Side-chain changes at the interface of a nanobody and a DUF2442 protein

The starting design was a 122-residue nanobody (VHH), modelled against a bacterial DUF2442 domain-containing protein with all three CDR loops and part of its framework in contact. Every structure and binding outcome described here was predicted by computation, not measured.

Target sequence: MNSMPRVTHVEAKADYVLAVTFDDGTHGEISLADRLFGPMFEPLKDPAFFAQAKVDQFGAICWPNEADIAPDALYRKIKSEQTGTVCR

Starting nanobody: QVQLQESGGGLVQPGGSLRLSCAASGFTVSNYHMYWVRQAPGEGREWVSVIFRRGDSTYYADSVKGRFTIARDNVKNTLYLLMDSLKSDDTAVYYCAAGSRPRLEDQEPDHWGQGTQVTVSS

Here is the predicted structure of the unmutated complex.
């Protein structure tokens, strides 16, 4: 019943973009270019390291150094960008 | 009660070397991502290096890559920063830090030391 979104596929693209697909079929792209700071996320500025993004067994996106992105926050971000116009 | 205590700072000439130590108590250094962070006068904090708790992986800020080496000694429960080819730009207070949950939304380390001063001056 109360199911959090899970990432099922991630592809690292140029310019620090992730293309993601969720278990409900939602898909989209998000840029991390302005989020890669701090000791755990600056390593992701190396394109070869960024390309190692994977989905873990819990549906989160992670990298080999254990940096991760919460799938529910990512899902809400993608949904808000796809529905950016408020309808009344 | 977690404590981190840095030592080994001091005054050194350009081109010189120093080894900083960070003794940990209340936790095991291999169970945390361990960091060196520095703060120069009038500047914000700048991360320097990290050694990740999984494997022996390390990462360095571009400004120190090739000159600094982070290492840990699990027997002594101590983190090290080996600093070579020091430059005046390396002058700062150096802090040891430990973190266990590196989330994009909250990257602040859980524990910080008190800092040790490194001054590189001719």

Residues are numbered sequentially along each chain, not by an antibody scheme. The nanobody's His33, Tyr35, Trp47, Val50 and Phe52 gathered around a target loop carrying Pro39 and Met40, while its Tyr59 rested on the adjoining helix. Its Arg53 and Arg54 formed salt bridges with target Glu66. In CDR3, Arg103 paired with target Asp68, and Leu104 made a backbone hydrogen bond to that residue while lying against target Arg35, Phe41 and Ile69. Each variant was made from, and compared with, the best design so far, called the template.

P102G, in CDR3, gave a far better predicted binder and became the template. Proline had rested on target Met40, whereas glycine formed a backbone-to-backbone hydrogen bond with Asp68 in a target strand. Binder Glu105 also gained a salt bridge to target Arg35. Proline is rigid and lacks an amide hydrogen, so removing it probably let the loop pair more fully with the strand.

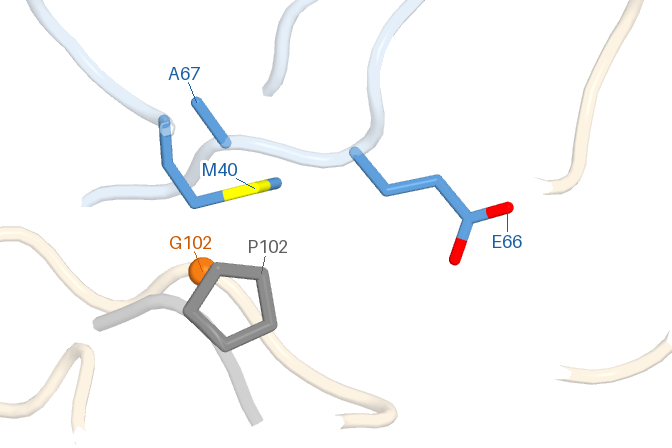
P102G near target Met40, Glu66 and Ala67, with the old side chain gray, the new one orange and target residues blue. Only one of the repeated predictions is pictured each time, with dashes for its possible hydrogen bonds; the text counts only contacts that most of the models share.

Y59W decreased predicted affinity. Tryptophan kept this CDR2 position's contacts with target Glu42 and Pro43 and also reached Pro39, but binder Trp47 lost its packing against Glu42. The larger ring may have disturbed its neighbour.

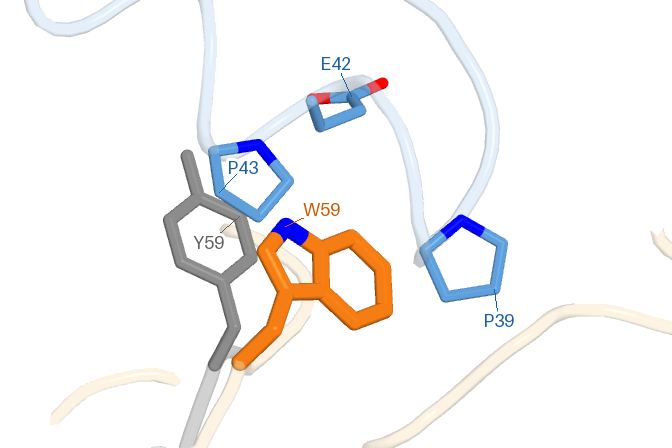
Y59W beside target Pro39, Glu42 and Pro43.

Q107F was expected to be a weaker binder. The CDR3 glutamine had hydrogen-bonded to the target backbone at Phe37 and Met40 and lain against Met40 and Phe41. Phenylalanine, whose side chain cannot make those bonds, met target Pro39 instead. New contacts from binder His33 and Tyr35 apparently did not compensate.

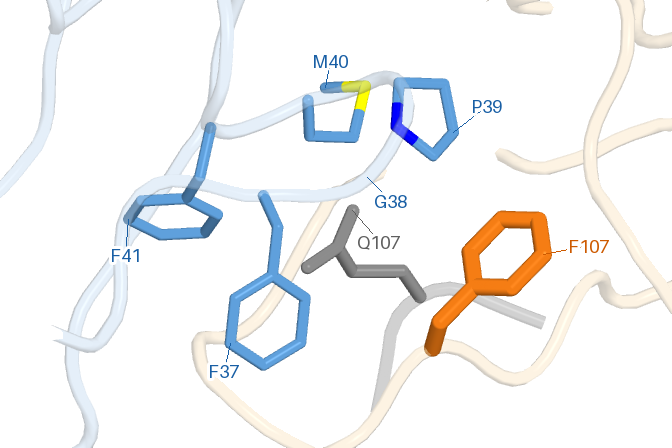
Q107F with the target segment from Phe37 to Phe41.

With R54F+G102R+E105D, predicted affinity fell sharply. Binder Phe54 lay against target Glu66, and Arg102 touched target Met40 while keeping the backbone bond to Asp68. The shorter Asp105 lost the salt bridge to target Arg35. The blame cannot be divided, but the backbone bond alone did not protect the design.

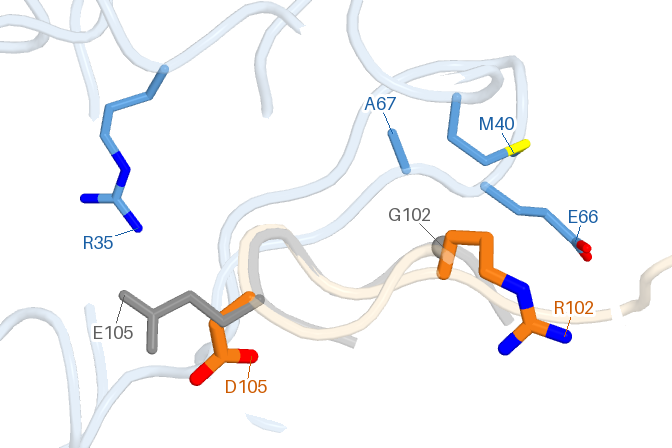
G102R+E105D near target Arg35, Met40, Glu66 and Ala67.

F52Y+R54P+Q107D increased predicted affinity, and all three mutations entered the template. Binder Tyr52 stayed on target Met40 and Asn65, while Pro54 only grazed target Glu66, as arginine had in the preceding template. Asp107 touched target Met40 without glutamine's hydrogen bonds, and binder Trp47 lost its packing on target Glu42. These contacts do not explain the gain, and no single mutation can be credited.

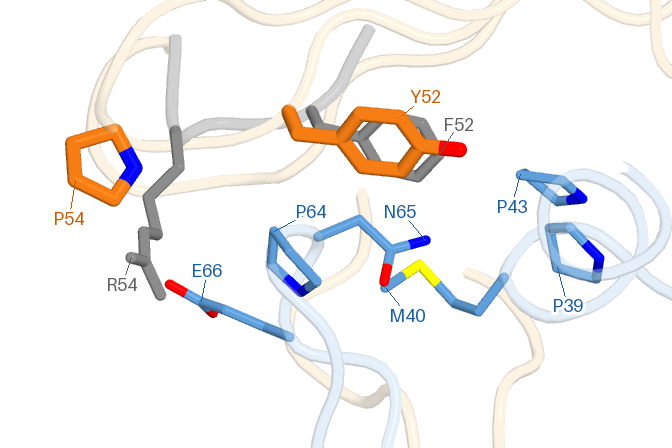
F52Y+R54P with target Pro39, Met40, Asn65 and Glu66.

V50Y+Y59H was a far poorer predicted binder. Binder Val50 had lightly touched target Pro39, and Tyr59 had covered target Glu42 and Pro43. The variant could not be placed reliably, so its contacts are unknown. Tyrosine may have been too large for the space beside Pro39, though losing Tyr59 could also have mattered.

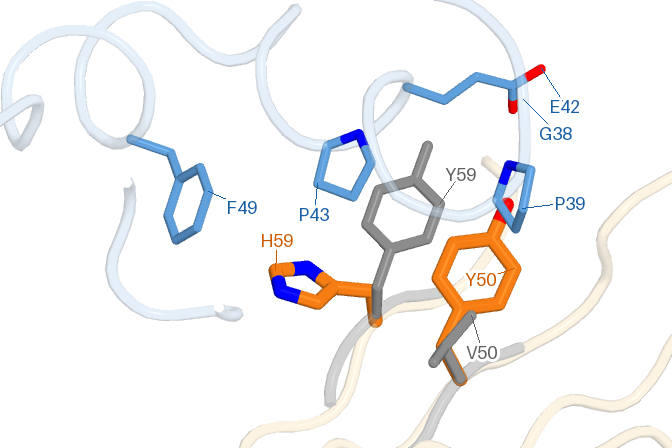
V50Y+Y59H laid onto the earlier design's pose, near target Pro39, Glu42 and Pro43.

H33I, in CDR1, lowered predicted affinity. Histidine had contacted both Met40 and Glu66 of the target, whereas isoleucine kept only Met40. A polar ring plausibly suited this boundary between a hydrophobic and an acidic side chain better than a hydrocarbon did.

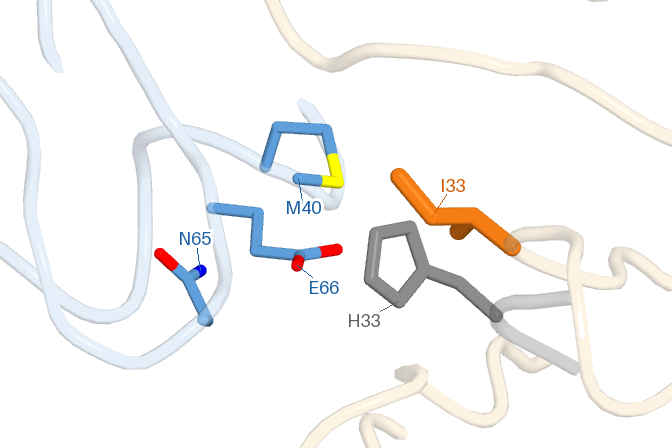
H33I beside target Met40, Asn65 and Glu66.

H33I+Y52F was also a poorer predicted binder than the template. Binder position 33 again lost target Glu66, while Phe52 kept tyrosine's contacts with target Met40 and Asn65. Since H33I was unfavorable alone, this variant says little about the tyrosine hydroxyl.

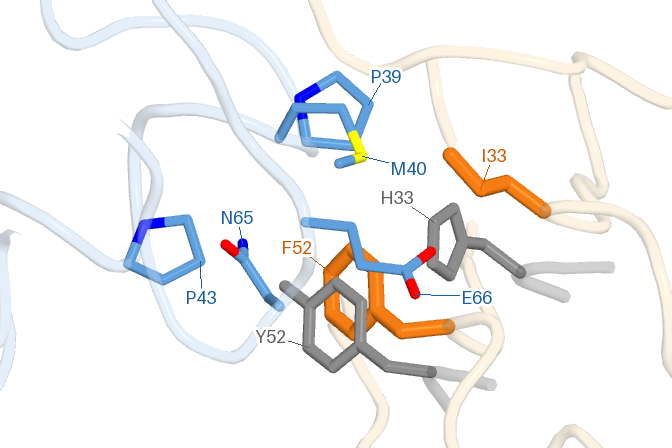
H33I+Y52F with target Pro39, Met40, Asn65 and Glu66.

R53H was expected to weaken binding. The CDR2 arginine had lain along target Glu66 and formed a salt bridge with it, but histidine, shorter and mostly uncharged, scarcely reached it. Losing that charge pair is the likely cause, although binder Trp47 also lost contact with target Gly38.

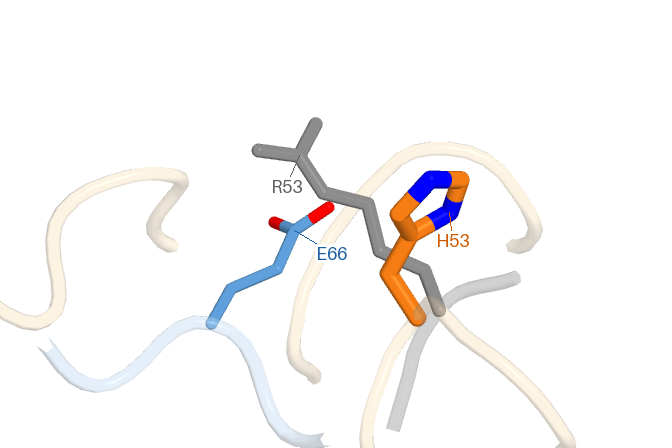
R53H opposite target Glu66.

E105R left predicted affinity essentially unchanged, and the template kept glutamate. A salt bridge with target Arg35 gave way to two positive charges close together, which would ordinarily be a penalty. This pair perhaps contributed little, as often happens when water screens charges.

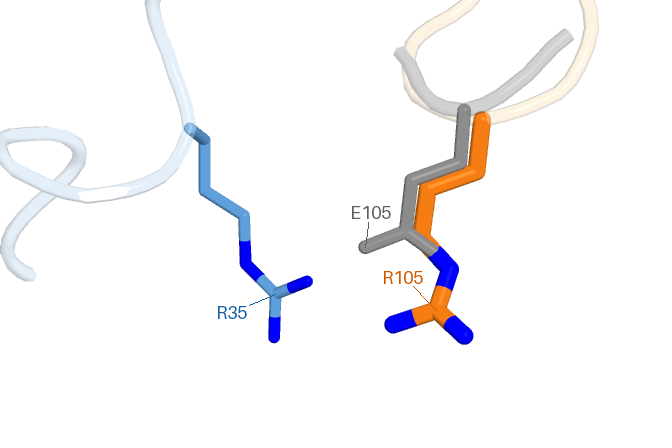
E105R opposite target Arg35.

H33I+G99L was a better predicted binder and became the template. Binder Gly99, in CDR3, had made no consistent contact, whereas leucine joined Ile33 against target Met40. Binder Trp47 regained packing and a hydrogen bond with target Glu42, although framework Asp62 now sat near that like charge. Because H33I alone had been unfavorable on the same template, the gain points to G99L, probably through better burial of the methionine. Leu99 was never tested alongside His33.

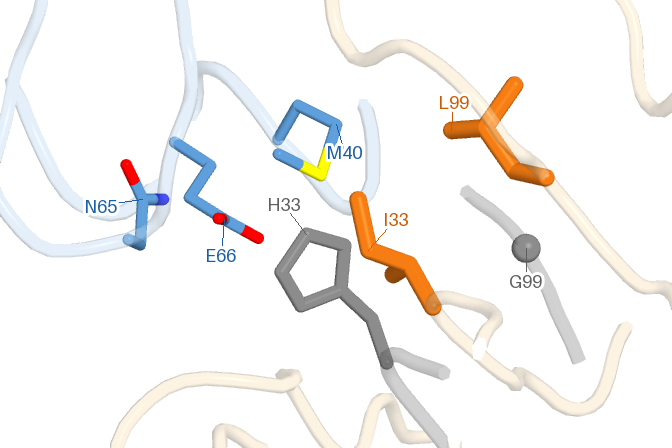
H33I+G99L with target Met40, Asn65 and Glu66.

Y52L greatly decreased predicted affinity. In this template, binder Tyr52 hydrogen-bonded to the backbone of target Pro39 and lay against Met40 and Asn65, of which leucine kept only Asn65. Neighbouring contacts rearranged, with binder Tyr59 leaving target Glu42 for Phe49 and Asn65. Leucine presumably lacked the reach and the hydroxyl to hold the Pro39 loop.

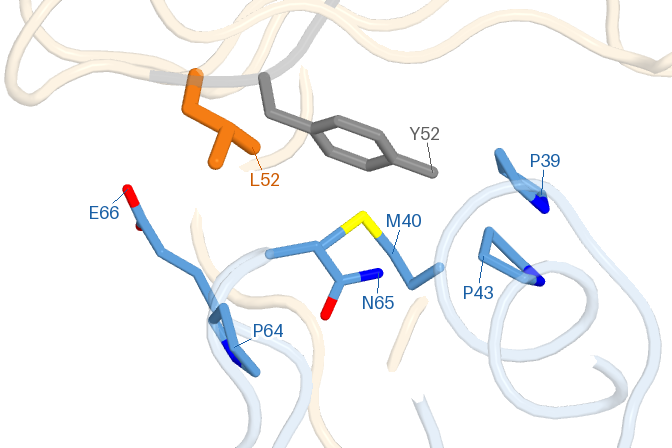
Y52L among target Pro39, Met40, Pro43 and Asn65.

I33L gave a poorer predicted binder. Both isomers touched target Met40, so the contacts offer no explanation. Isoleucine's branching close to the backbone may simply have fitted better.

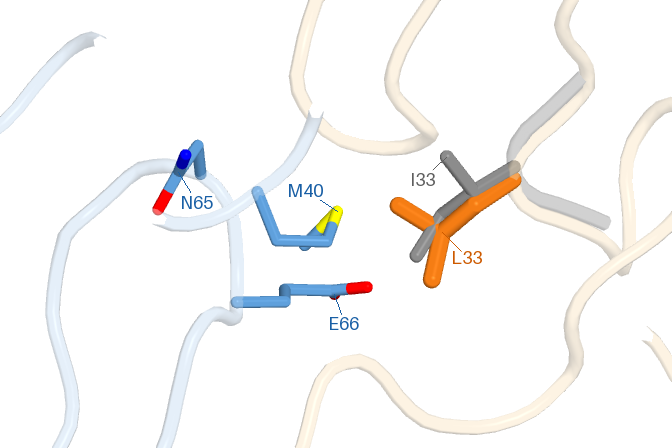
I33L near target Met40, Asn65 and Glu66.

Y35E+G102S was expected to be a much weaker binder. In CDR1, an aromatic ring against target Pro39 became a charged side chain that hardly met it. Binder Ser102 touched target Met40 and bonded to the backbone of Glu66, but the bond to Asp68 was gone, as was the one from binder Trp47 to target Glu42. Either mutation could have been costly.

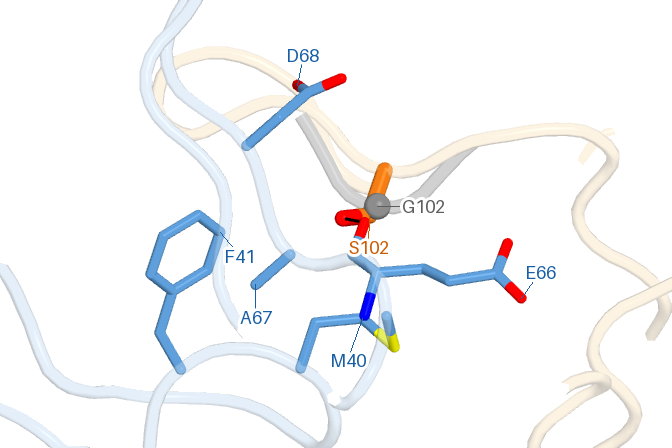
G102S with target Met40, Phe41, Glu66 and Asp68.

For Y52F+P54K+D56G, predicted affinity dropped steeply. The nanobody shifted on the target. Its Phe52, lacking the hydroxyl that had bonded to target Pro39, spread onto Glu66 and Ala67, and its Arg53 traded a salt bridge with target Glu66 for one with Asp68. Binder Lys54 only brushed Glu66, and position 56 still had no stable contact. The CDR2 mutations together seem to have unsettled the pose.

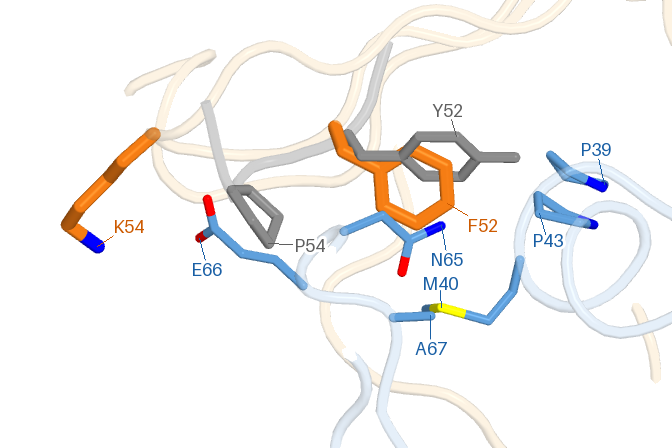
Y52F+P54K near target Pro39, Met40, Glu66 and Ala67, with the old binder laid onto the new pose.

V50F+G102H+R103L produced a far poorer predicted binder. No trustworthy pose emerged, so only the old contacts are known: binder Val50 on target Pro39, and binder Gly102 and Arg103 holding target Asp68 by a backbone bond and a salt bridge. Added bulk at two small positions and the lost positive charge are all plausible causes.

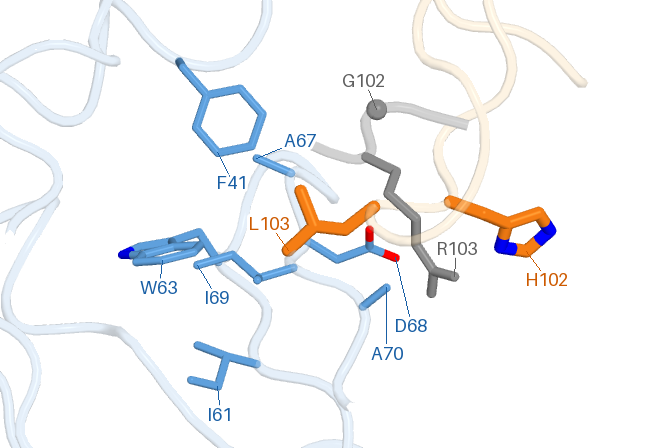
G102H+R103L laid onto the earlier design's pose, near target Phe41, Asp68, Ile69 and Ala70.

G55N+L99K decreased predicted affinity. Binder position 55 made no lasting contact before or after, while Lys99 gave up most of leucine's contact with target Met40. A charged side chain probably suited the methionine less well, though replacing Gly55 could also have strained CDR2.

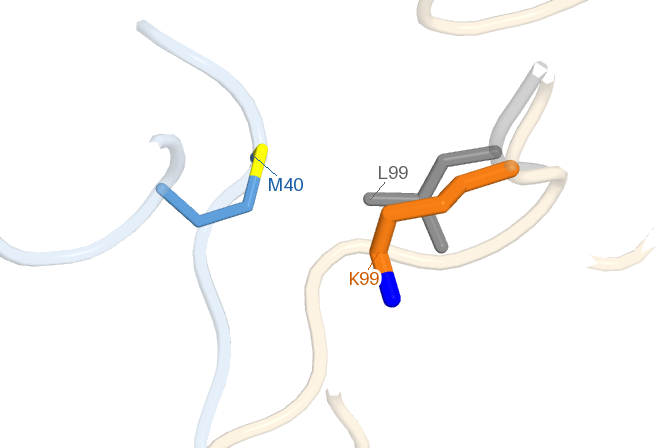
L99K beside target Met40.

V50L+L99Y was expected to bind much more weakly. Binder Leu50 still met target Pro39, but Tyr99 did not settle against Met40, and binder Trp47 lost its packing on target Glu42. Both replacements were larger, and either may have fitted badly.

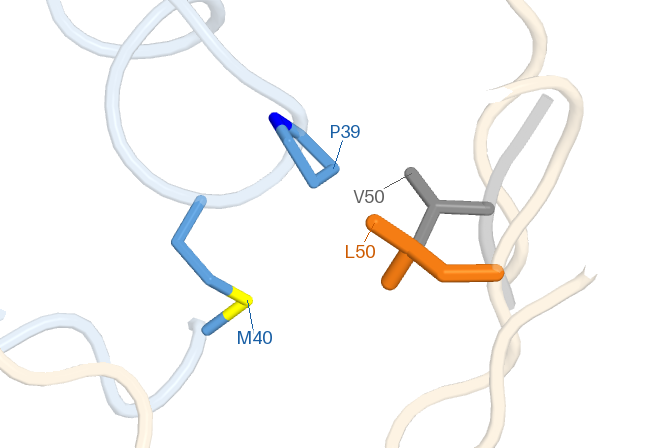
V50L beside target Pro39 and Met40.

The best design overall was the template carrying H33I+F52Y+R54P+G99L+P102G+Q107D. It was a far better predicted binder than the start, with a confidently modelled interface.

Final nanobody: QVQLQESGGGLVQPGGSLRLSCAASGFTVSNYIMYWVRQAPGEGREWVSVIYRPGDSTYYADSVKGRFTIARDNVKNTLYLLMDSLKSDDTAVYYCAALSRGRLEDDEPDHWGQGTQVTVSS

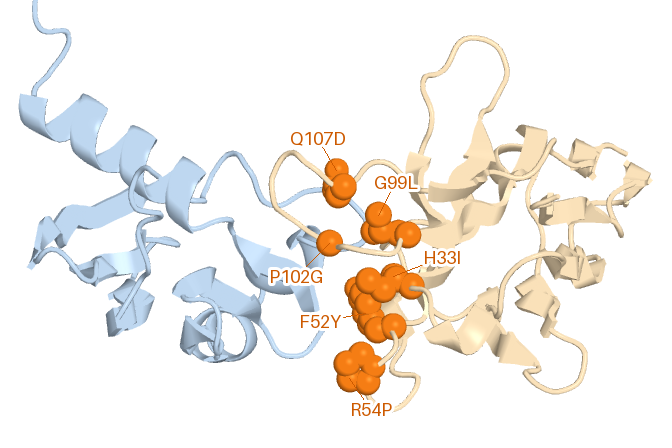
The final complex, with the target pale blue, the binder pale orange and side chains that differ from the start as orange spheres.

The predictions favored a binder that enclosed target Pro39 and Met40 with closely fitting hydrophobic and aromatic side chains. On the nanobody, that meant Leu99 against the methionine, accompanied by isoleucine in preference to leucine at 33, and Tyr52 supplying both a ring and a hydrogen bond. Binder Tyr35, Trp47 and the small Val50 covered the proline, with tyrosine preferred to tryptophan at 59 on the adjoining helix.

Along the target's acidic strand, the predictions favored binder Arg53 against Glu66 and glycine at 102 for backbone pairing with Asp68, supported by binder Arg103 and Leu104. The charge at binder position 105 mattered little. They argued against leucine at 52, histidine at 53, proline at 102 and phenylalanine at 107. Less certainly, because these mutations came in combinations, they also disfavored larger residues at 50, other replacements for Gly102, charges at 35 or 99, and tyrosine at 99.